Biochemist: The target is a PaaI family thioesterase from Alkalicoccobacillus.
Target sequence: MEDTKKQTVEAQINTYVQSASKADLEILSHIVENLQQKKDSKESYLSALVNMKQTMRSGNELEMTIPIHPIIHNSLNMVHGGITATLADSAMGSLVHQLLPDGQTAVTTNLSVQYIRPGIGESLTCIASVTHQGKQLCVTEARVYNHVNKLIATAHATFAVILKK
Starting binder sequence: SAELERLRAELLAVFPKVRNSPSVSKELKDELVEAWFEAFDAIDAARSGSGSSGSSGSEEDQALIERIQRILQEVQSQ

Co-folded model of the target and the binder:
Amino acid sequence: MEDTKKQTVEAQINTYVQSASKADLEILSHIVENLQQKKDSKESYLSALVNMKQTMRSGNELEMTIPIHPIIHNSLNMVHGGITATLADSAMGSLVHQLLPDGQTAVTTNLSVQYIRPGIGESLTCIASVTHQGKQLCVTEARVYNHVNKLIATAHATFAVILKK
Amino acid sequence: SAELERLRAELLAVFPKVRNSPSVSKELKDELVEAWFEAFDAIDAARSGSGSSGSSGSEEDQALIERIQRILQEVQSQ
């Protein structure tokens, strides 16, 4: 029953909170806030949990930003390289998807990321652009900066264009 | 240089402690991050062997060292 699952989750959270550190509580609160903001939106849970925000810069460029929060840190308290790659892939993929006509979508077939500097700061912003848009293949590139405009990474990706149905 | 490497490590260790502190201004927090990256770039250039190793490079390192020391003092004074 839905009520039984709710009661189970409430009990689990209460048990966790009783022994949680201040840092653990801040992480939990951050997660809950992001899930509440997601609501019934069509964005993925991954996007919601890392608080991805996007804006079209121009017809062929898209900007995507995530805050740097401890939830995405590696063991050295820097942004996990996999999260930087996810940001770049999401930005390039979102750009391609917005350029495709209705009834088409795109799936990543290749992603290459060059890590230049560690992800430190308040946020990472990825600027994605299209290098080539064909009927079957899109080629993109991206650059990732922190909030003080230091270059963190560059990326390239290819996407296969497929029918939605 | 060894001094720059040590100071860069100290900046990194301090940042989590000041990230959410209301007593440290956003400007000072940003300066800390900027200085860390300037140190990172300077150390990277020296290790590549393509960086400026002449007297002008040494003067730039000294200025950066003094800037980092000032930032660390300001953060500690809270």
Structures and effects on binding alike are computed here: each effect rests on a score of the modelled interface, not on an experiment. What happens to binding of the target when the binder carries L12->F/F37->I, one mutation in helix 1 and one in helix 2?

Structural biologist: Binding probably improves, so this mutant becomes the incumbent. In the starting design, the binder's L12 packs against the target's I120. F12 instead covers L76, N77 and M78 in a target loop, probably because the larger aromatic side chain offers more surface. I37 keeps F37's contacts with I120 and K150 but gives up R117 and I152. Around them, the binder's F15 and V33 now meet I120, and W36 reaches M78. The two mutations came together, so neither earns the credit alone.

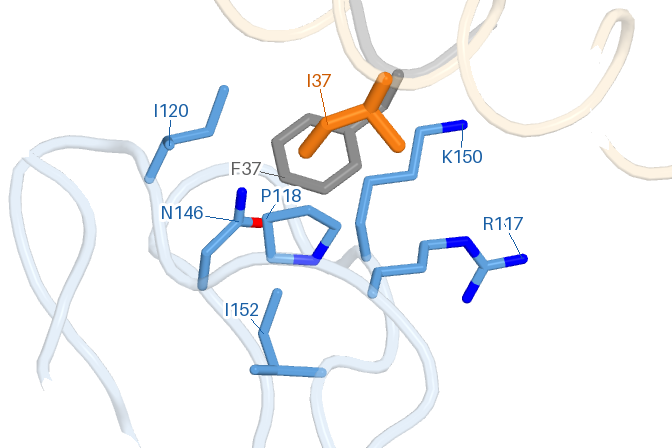
Close-up of F37->I, with the old side chain gray, the new one orange and the target's R117, P118, I120, N146, K150 and I152 blue. These views use one predicted model apiece and draw its polar contacts as dashes; a bond that most other predictions lack is treated as absent in the text.

Biochemist: Next, V14->A/F15->W in helix 1 with W36->F in helix 2. Would this mutant bind the target weaker than the incumbent, or stronger?

Structural biologist: Stronger, most likely, and it takes over as the incumbent. F15 touches only the target's I120, whereas W15 also packs on G121 and E122, which fits its larger ring system. F36 keeps P118 and I120 but loses M78. Position 14 has no steady target contact before or after. Nearby, the binder's R19 leaves P70 and forms a salt bridge with the target's E122, while K26 loses its own salt bridge to that residue. The predicted gain belongs to the set.

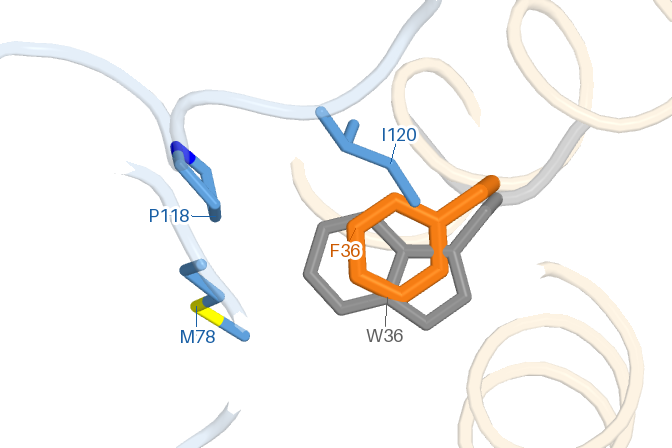
Close-up of W36->F with the target's M78, P118 and I120.

Biochemist: Now two neighbors in helix 2, V33->A/E34->M. After these mutations, does the binder bind the target more or less avidly?

Structural biologist: Far less avidly, it seems, so the incumbent stays. There, V33 packs on the target's I120, G121 and H147, and E34 lies against V148. The mutant gives no complex that can be trusted, so its new contacts can't be read. Alanine is smaller than valine and may fill that spot poorly, but the model can't separate its effect from that of M34.

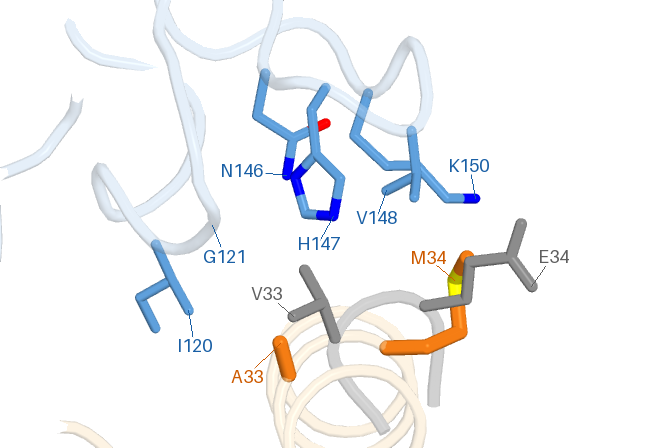
Close-up of V33->A and E34->M with the target's I120, G121, N146, H147, V148 and K150.

Biochemist: Staying in helix 2, does E34->D/F36->L/D41->N reduce how well the binder holds onto the target?

Structural biologist: Yes, the hold is predicted to be weaker, and the incumbent is kept. D34 trades packing on the target's V148 for a salt bridge with K150. L36 keeps I120 but loses P118. N41 still packs on R117, yet being neutral it can't keep D41's salt bridge, a likely part of the cost. F40 gains M78 and I120, while F12 loses L76, and W15 and I37 both lose I120. The new salt bridge evidently doesn't make up for the whole set of changes.

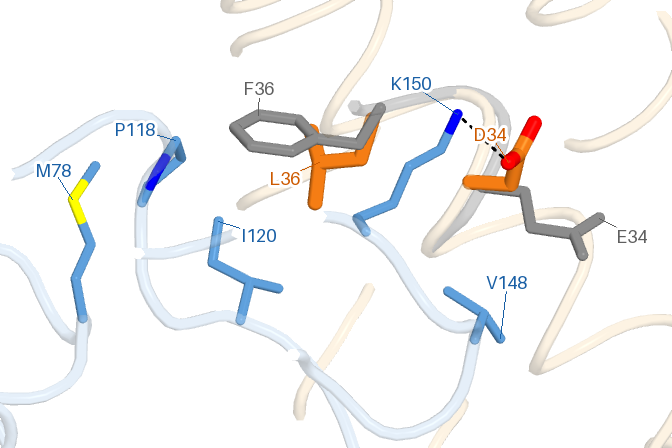
Close-up of F36->L and E34->D with the target's M78, P118, I120, V148 and K150.

Biochemist: What happens to binding of the target when the binder carries F12->N/W15->R/R19->K in helix 1 and E38->T in helix 2?

Structural biologist: Binding probably deteriorates; the incumbent is unchanged. F12 packs on the target's L76, N77, M78 and I120, but N12 only grazes M78. R15 hydrogen-bonds to the backbone of L76 and N77 and still packs on I120, without W15's contacts to G121 and E122. K19 hydrogen-bonds to the backbone of I68 and G121 but loses R19's salt bridge with E122. T38, like E38, makes only slight contact with K150. The likeliest loss is nonpolar surface at 12, where asparagine is small and polar.

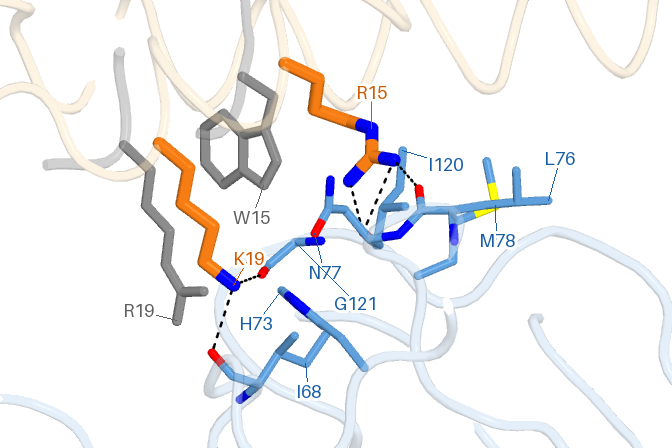
Close-up of R19->K and W15->R with the target's I68, H73, L76, N77, M78, I120 and G121.

Biochemist: Take W15->Y in helix 1 and D30->I in helix 2. Would that mutant bind the target weaker than the incumbent, or stronger?

Structural biologist: Much weaker, most likely, so it isn't carried forward. Y15 still packs on the target's I120 and hydrogen-bonds to the backbone of G121, but it no longer packs on G121 or E122. D30 hydrogen-bonds to H147 and packs on V148; I30 scarcely meets either. Isoleucine's side chain can't hydrogen-bond, which may explain part of the drop. R19 also stops packing on E122, though which mutation matters more stays open.

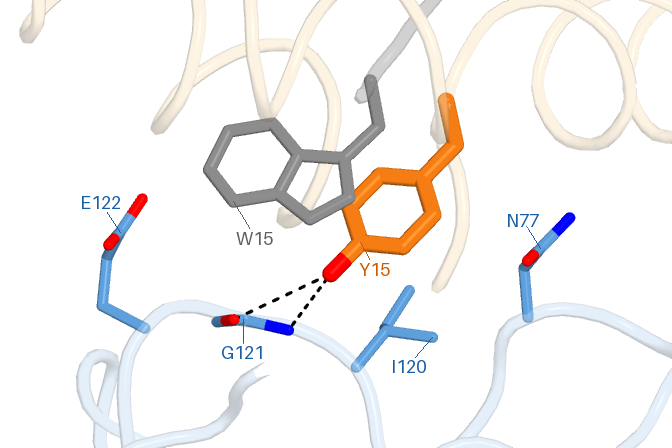
Close-up of W15->Y with the target's N77, I120, G121 and E122.

Biochemist: After R19->K in helix 1 and E34->D/F36->I/F40->N in helix 2, does the binder bind the target more or less avidly?

Structural biologist: Far less avidly, it seems, and the incumbent remains. K19 still packs on the target's E122 but lacks the salt bridge. D34 again pairs with K150 instead of packing on V148. I36 keeps I120 without P118, and N40 keeps P118 without R117. I37 loses I120 as well. Replacing two aromatic side chains probably thins the nonpolar contact, though four mutations at once leave the blame shared.

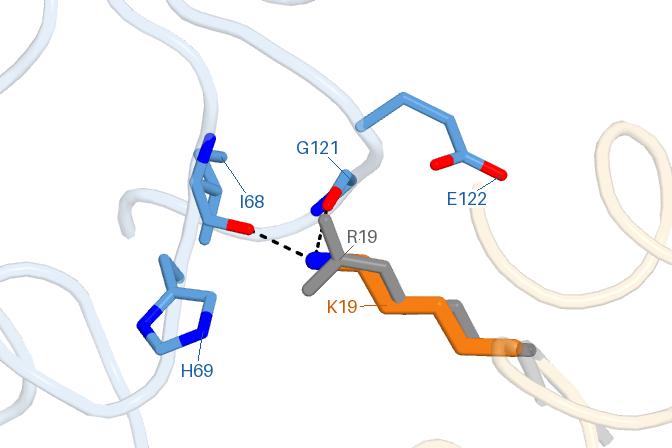
Close-up of R19->K with the target's I68, H69, G121 and E122.

Biochemist: Does R19->Q in helix 1 with D41->W in helix 2 reduce how well the binder holds onto the target?

Structural biologist: Yes, the predicted hold drops sharply; the incumbent stands. Its R19 forms a salt bridge with the target's E122 and hydrogen-bonds to the backbone of I68, while D41 forms a salt bridge with R117. Neither Q19 nor W41 carries a charge to replace those pairings, a plausible reason for the drop. The modelled complex is too uncertain to show what they do instead.

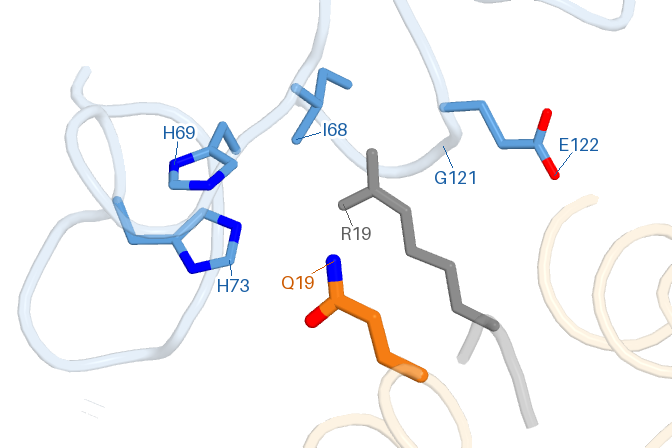
Close-up of R19->Q with the target's I68, H69, H73, G121 and E122.

Biochemist: What happens to binding of the target when the binder carries E34->S/F36->Y, both in helix 2?

Structural biologist: Binding probably stays level, so the incumbent is retained. Y36 packs on the target's P118 and I120 just as F36 does, perhaps because it keeps the aromatic ring. S34 makes only slight contact with V148 and K150, where E34 packs on V148. That loss looks tolerable in this pair.

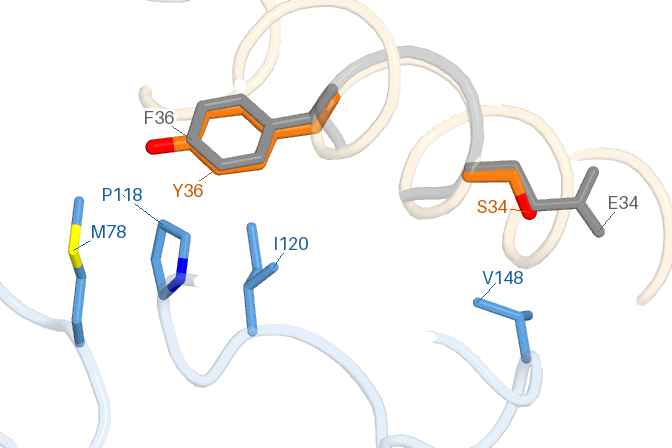
Close-up of F36->Y and E34->S with the target's M78, P118, I120 and V148.

Biochemist: Still in helix 2, would the D30->E/E38->Y/F40->L mutant bind the target weaker than the incumbent, or stronger?

Structural biologist: Much weaker, most likely, and the incumbent holds its place. There, D30 hydrogen-bonds to the target's H147 and packs on V148, E38 lightly meets K150, and F40 packs on R117 and P118. No dependable pose emerges for the mutant. E30 keeps the negative charge, so charge alone at that position doesn't explain the result, and the contacts don't reveal which mutation is responsible.

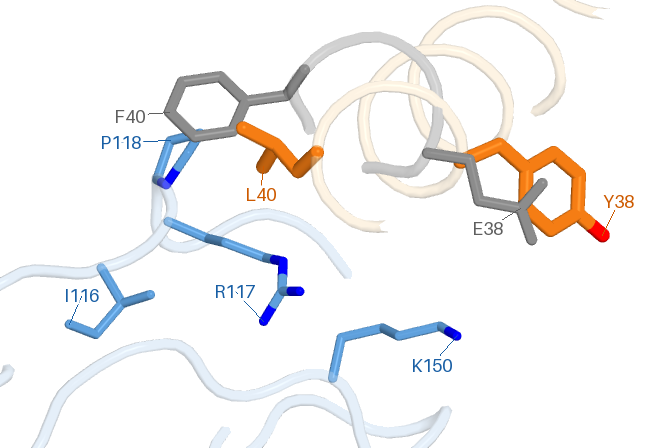
Close-up of F40->L and E38->Y with the target's I116, R117, P118 and K150.

Biochemist: Consider V33->N/E38->Y in the same helix. Does the binder then bind the target more or less avidly?

Structural biologist: Far less avidly, it seems; the incumbent is unchanged. V33 is the nonpolar side chain packed on the target's I120, G121 and H147. Asparagine is polar and probably suits that place less well. Y38 is present too, however, and without a confident model of the complex the two effects can't be told apart.

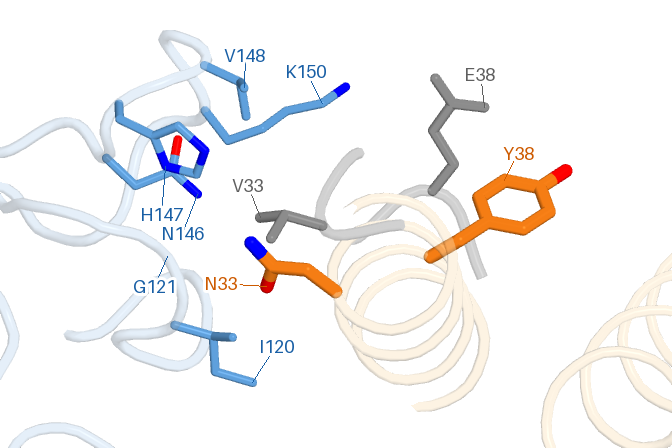
Close-up of V33->N and E38->Y with the target's I120, G121, N146, H147, V148 and K150.

Biochemist: Does R8->K/E38->D/D44->E/S77->A, spread over all three helices, reduce how well the binder holds onto the target?

Structural biologist: No, the hold is predicted to become firmer, and this mutant is the new incumbent. Only position 38 meets the target: E38 barely reaches K150, whereas D38 forms a salt bridge with it. Those opposite charges are a reasonable explanation for the gain. Positions 8, 44 and 77 have no steady target contact in either version, but their share hasn't been isolated.

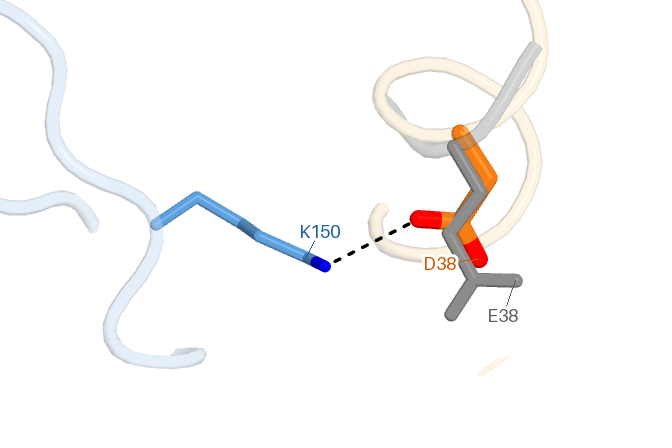
Close-up of E38->D with the target's K150.

Biochemist: What happens to binding of the target when the binder carries S52->G in its loop and E60->A/D61->N in helix 3?

Structural biologist: Binding probably stays level, and the incumbent is kept. None of these three positions steadily contacts the target, before or after. That fits the flat result, even though two negative charges are removed.

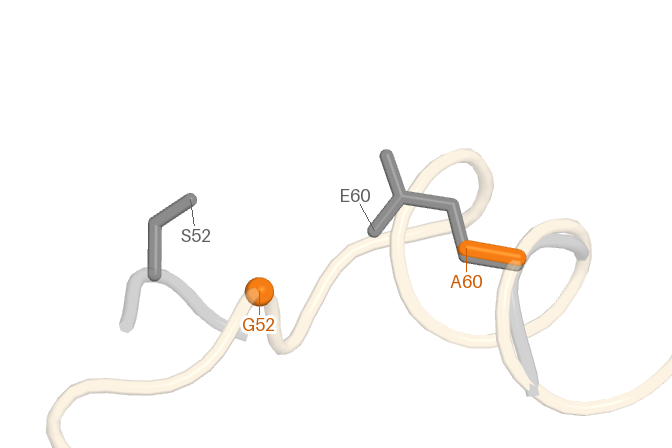
Close-up of S52->G and E60->A, with the old binder laid onto the new pose and no target residue close enough to be drawn.

Biochemist: Would a mutant with F12->Y in helix 1 and E34->D/F40->L in helix 2 bind the target weaker than the incumbent, or stronger?

Structural biologist: Much weaker, most likely, so the incumbent stays. Its F12 packs on the target's L76, N77, M78 and I120, E34 on V148, and F40 on R117 and P118. Tyrosine keeps the ring but adds a polar hydroxyl, which may suit this contact less well. The mutant's pose is unreliable, so the contacts can't settle how much each mutation contributes.

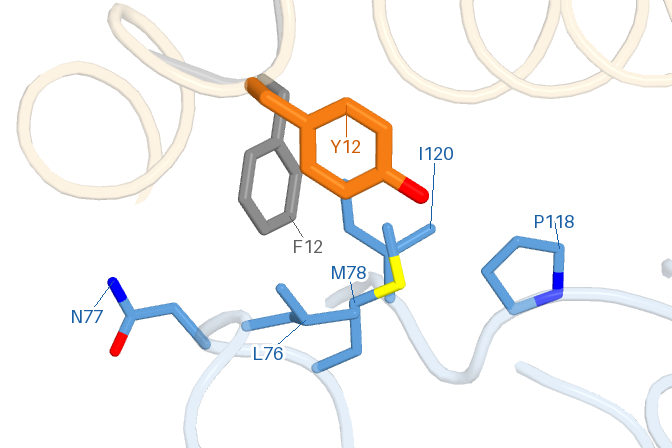
Close-up of F12->Y, with the mutant laid onto the earlier design's pose and the target's L76, N77, M78, P118 and I120.

Biochemist: After F12->L in helix 1 and K29->E/D41->H in helix 2, does the binder bind the target more or less avidly?

Structural biologist: Far less avidly, it seems, and the incumbent is not replaced. L12 gives up the aromatic ring that packs on the target's L76, N77, M78 and I120. K29 only brushes E122, but E29 would bring a negative charge toward another. H41 lacks the full negative charge with which D41 pairs with R117. Any of these could hurt; with no trustworthy complex, the cause remains open.

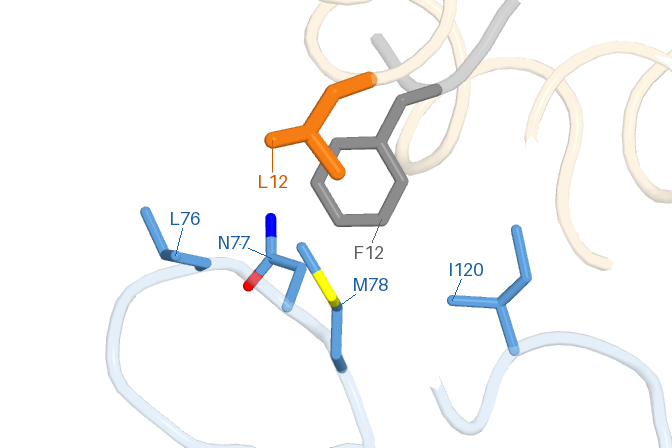
Close-up of F12->L with the target's L76, N77, M78 and I120.

Biochemist: Which design is the overall best?

Structural biologist: The mutant that brought in D38, together with K8, E44 and A77. It is predicted to bind far more strongly than the starting design, through a confidently modelled interface.
Final binder sequence: SAELERLKAELFAAWPKVRNSPSVSKELKDELVEAFIDAFDAIEAARSGSGSSGSSGSEEDQALIERIQRILQEVQAQ

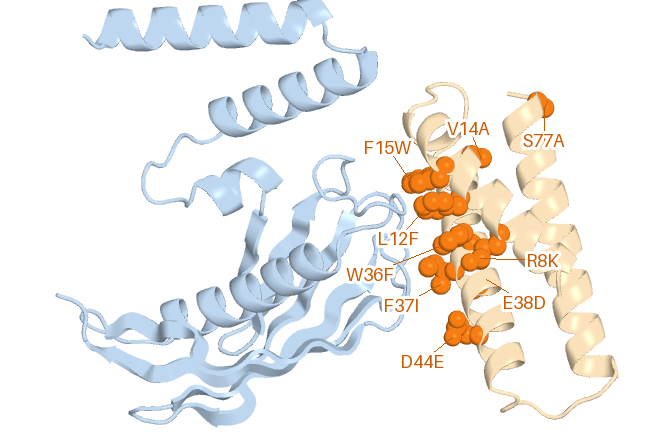
The whole final complex, with the target pale blue, the binder pale orange and the side chains that differ from the start as orange spheres.

Biochemist: What, then, does this target want from a binder?

Structural biologist: The predictions favor two binder helices that combine nonpolar packing with well-placed charges. In helix 1, they favor phenylalanine at 12 against the target's L76, N77, M78 and I120, and tryptophan at 15 across I120, G121 and E122. R19 suits E122; lysine loses the salt bridge in both mutants that carry it, and both are predicted to be weaker.

In helix 2, V33 fits beside I120, G121 and H147, while F40 covers R117 and P118. Position 36 favors an aromatic side chain on P118 and I120, with tyrosine apparently tolerated. I37 adds nonpolar contact with I120. D30 serves H147, D38 pairs with K150, and D41 pairs with R117. Position 34 seems more forgiving, since serine is tolerated alongside Y36.

The predictions advise against polar or smaller replacements at 12 and 33, loss of the aromatic ring at 36 or 40, and loss of charge at 19 or 41. Most of these warnings come from combined mutations, so they are leads to test singly, not settled rules.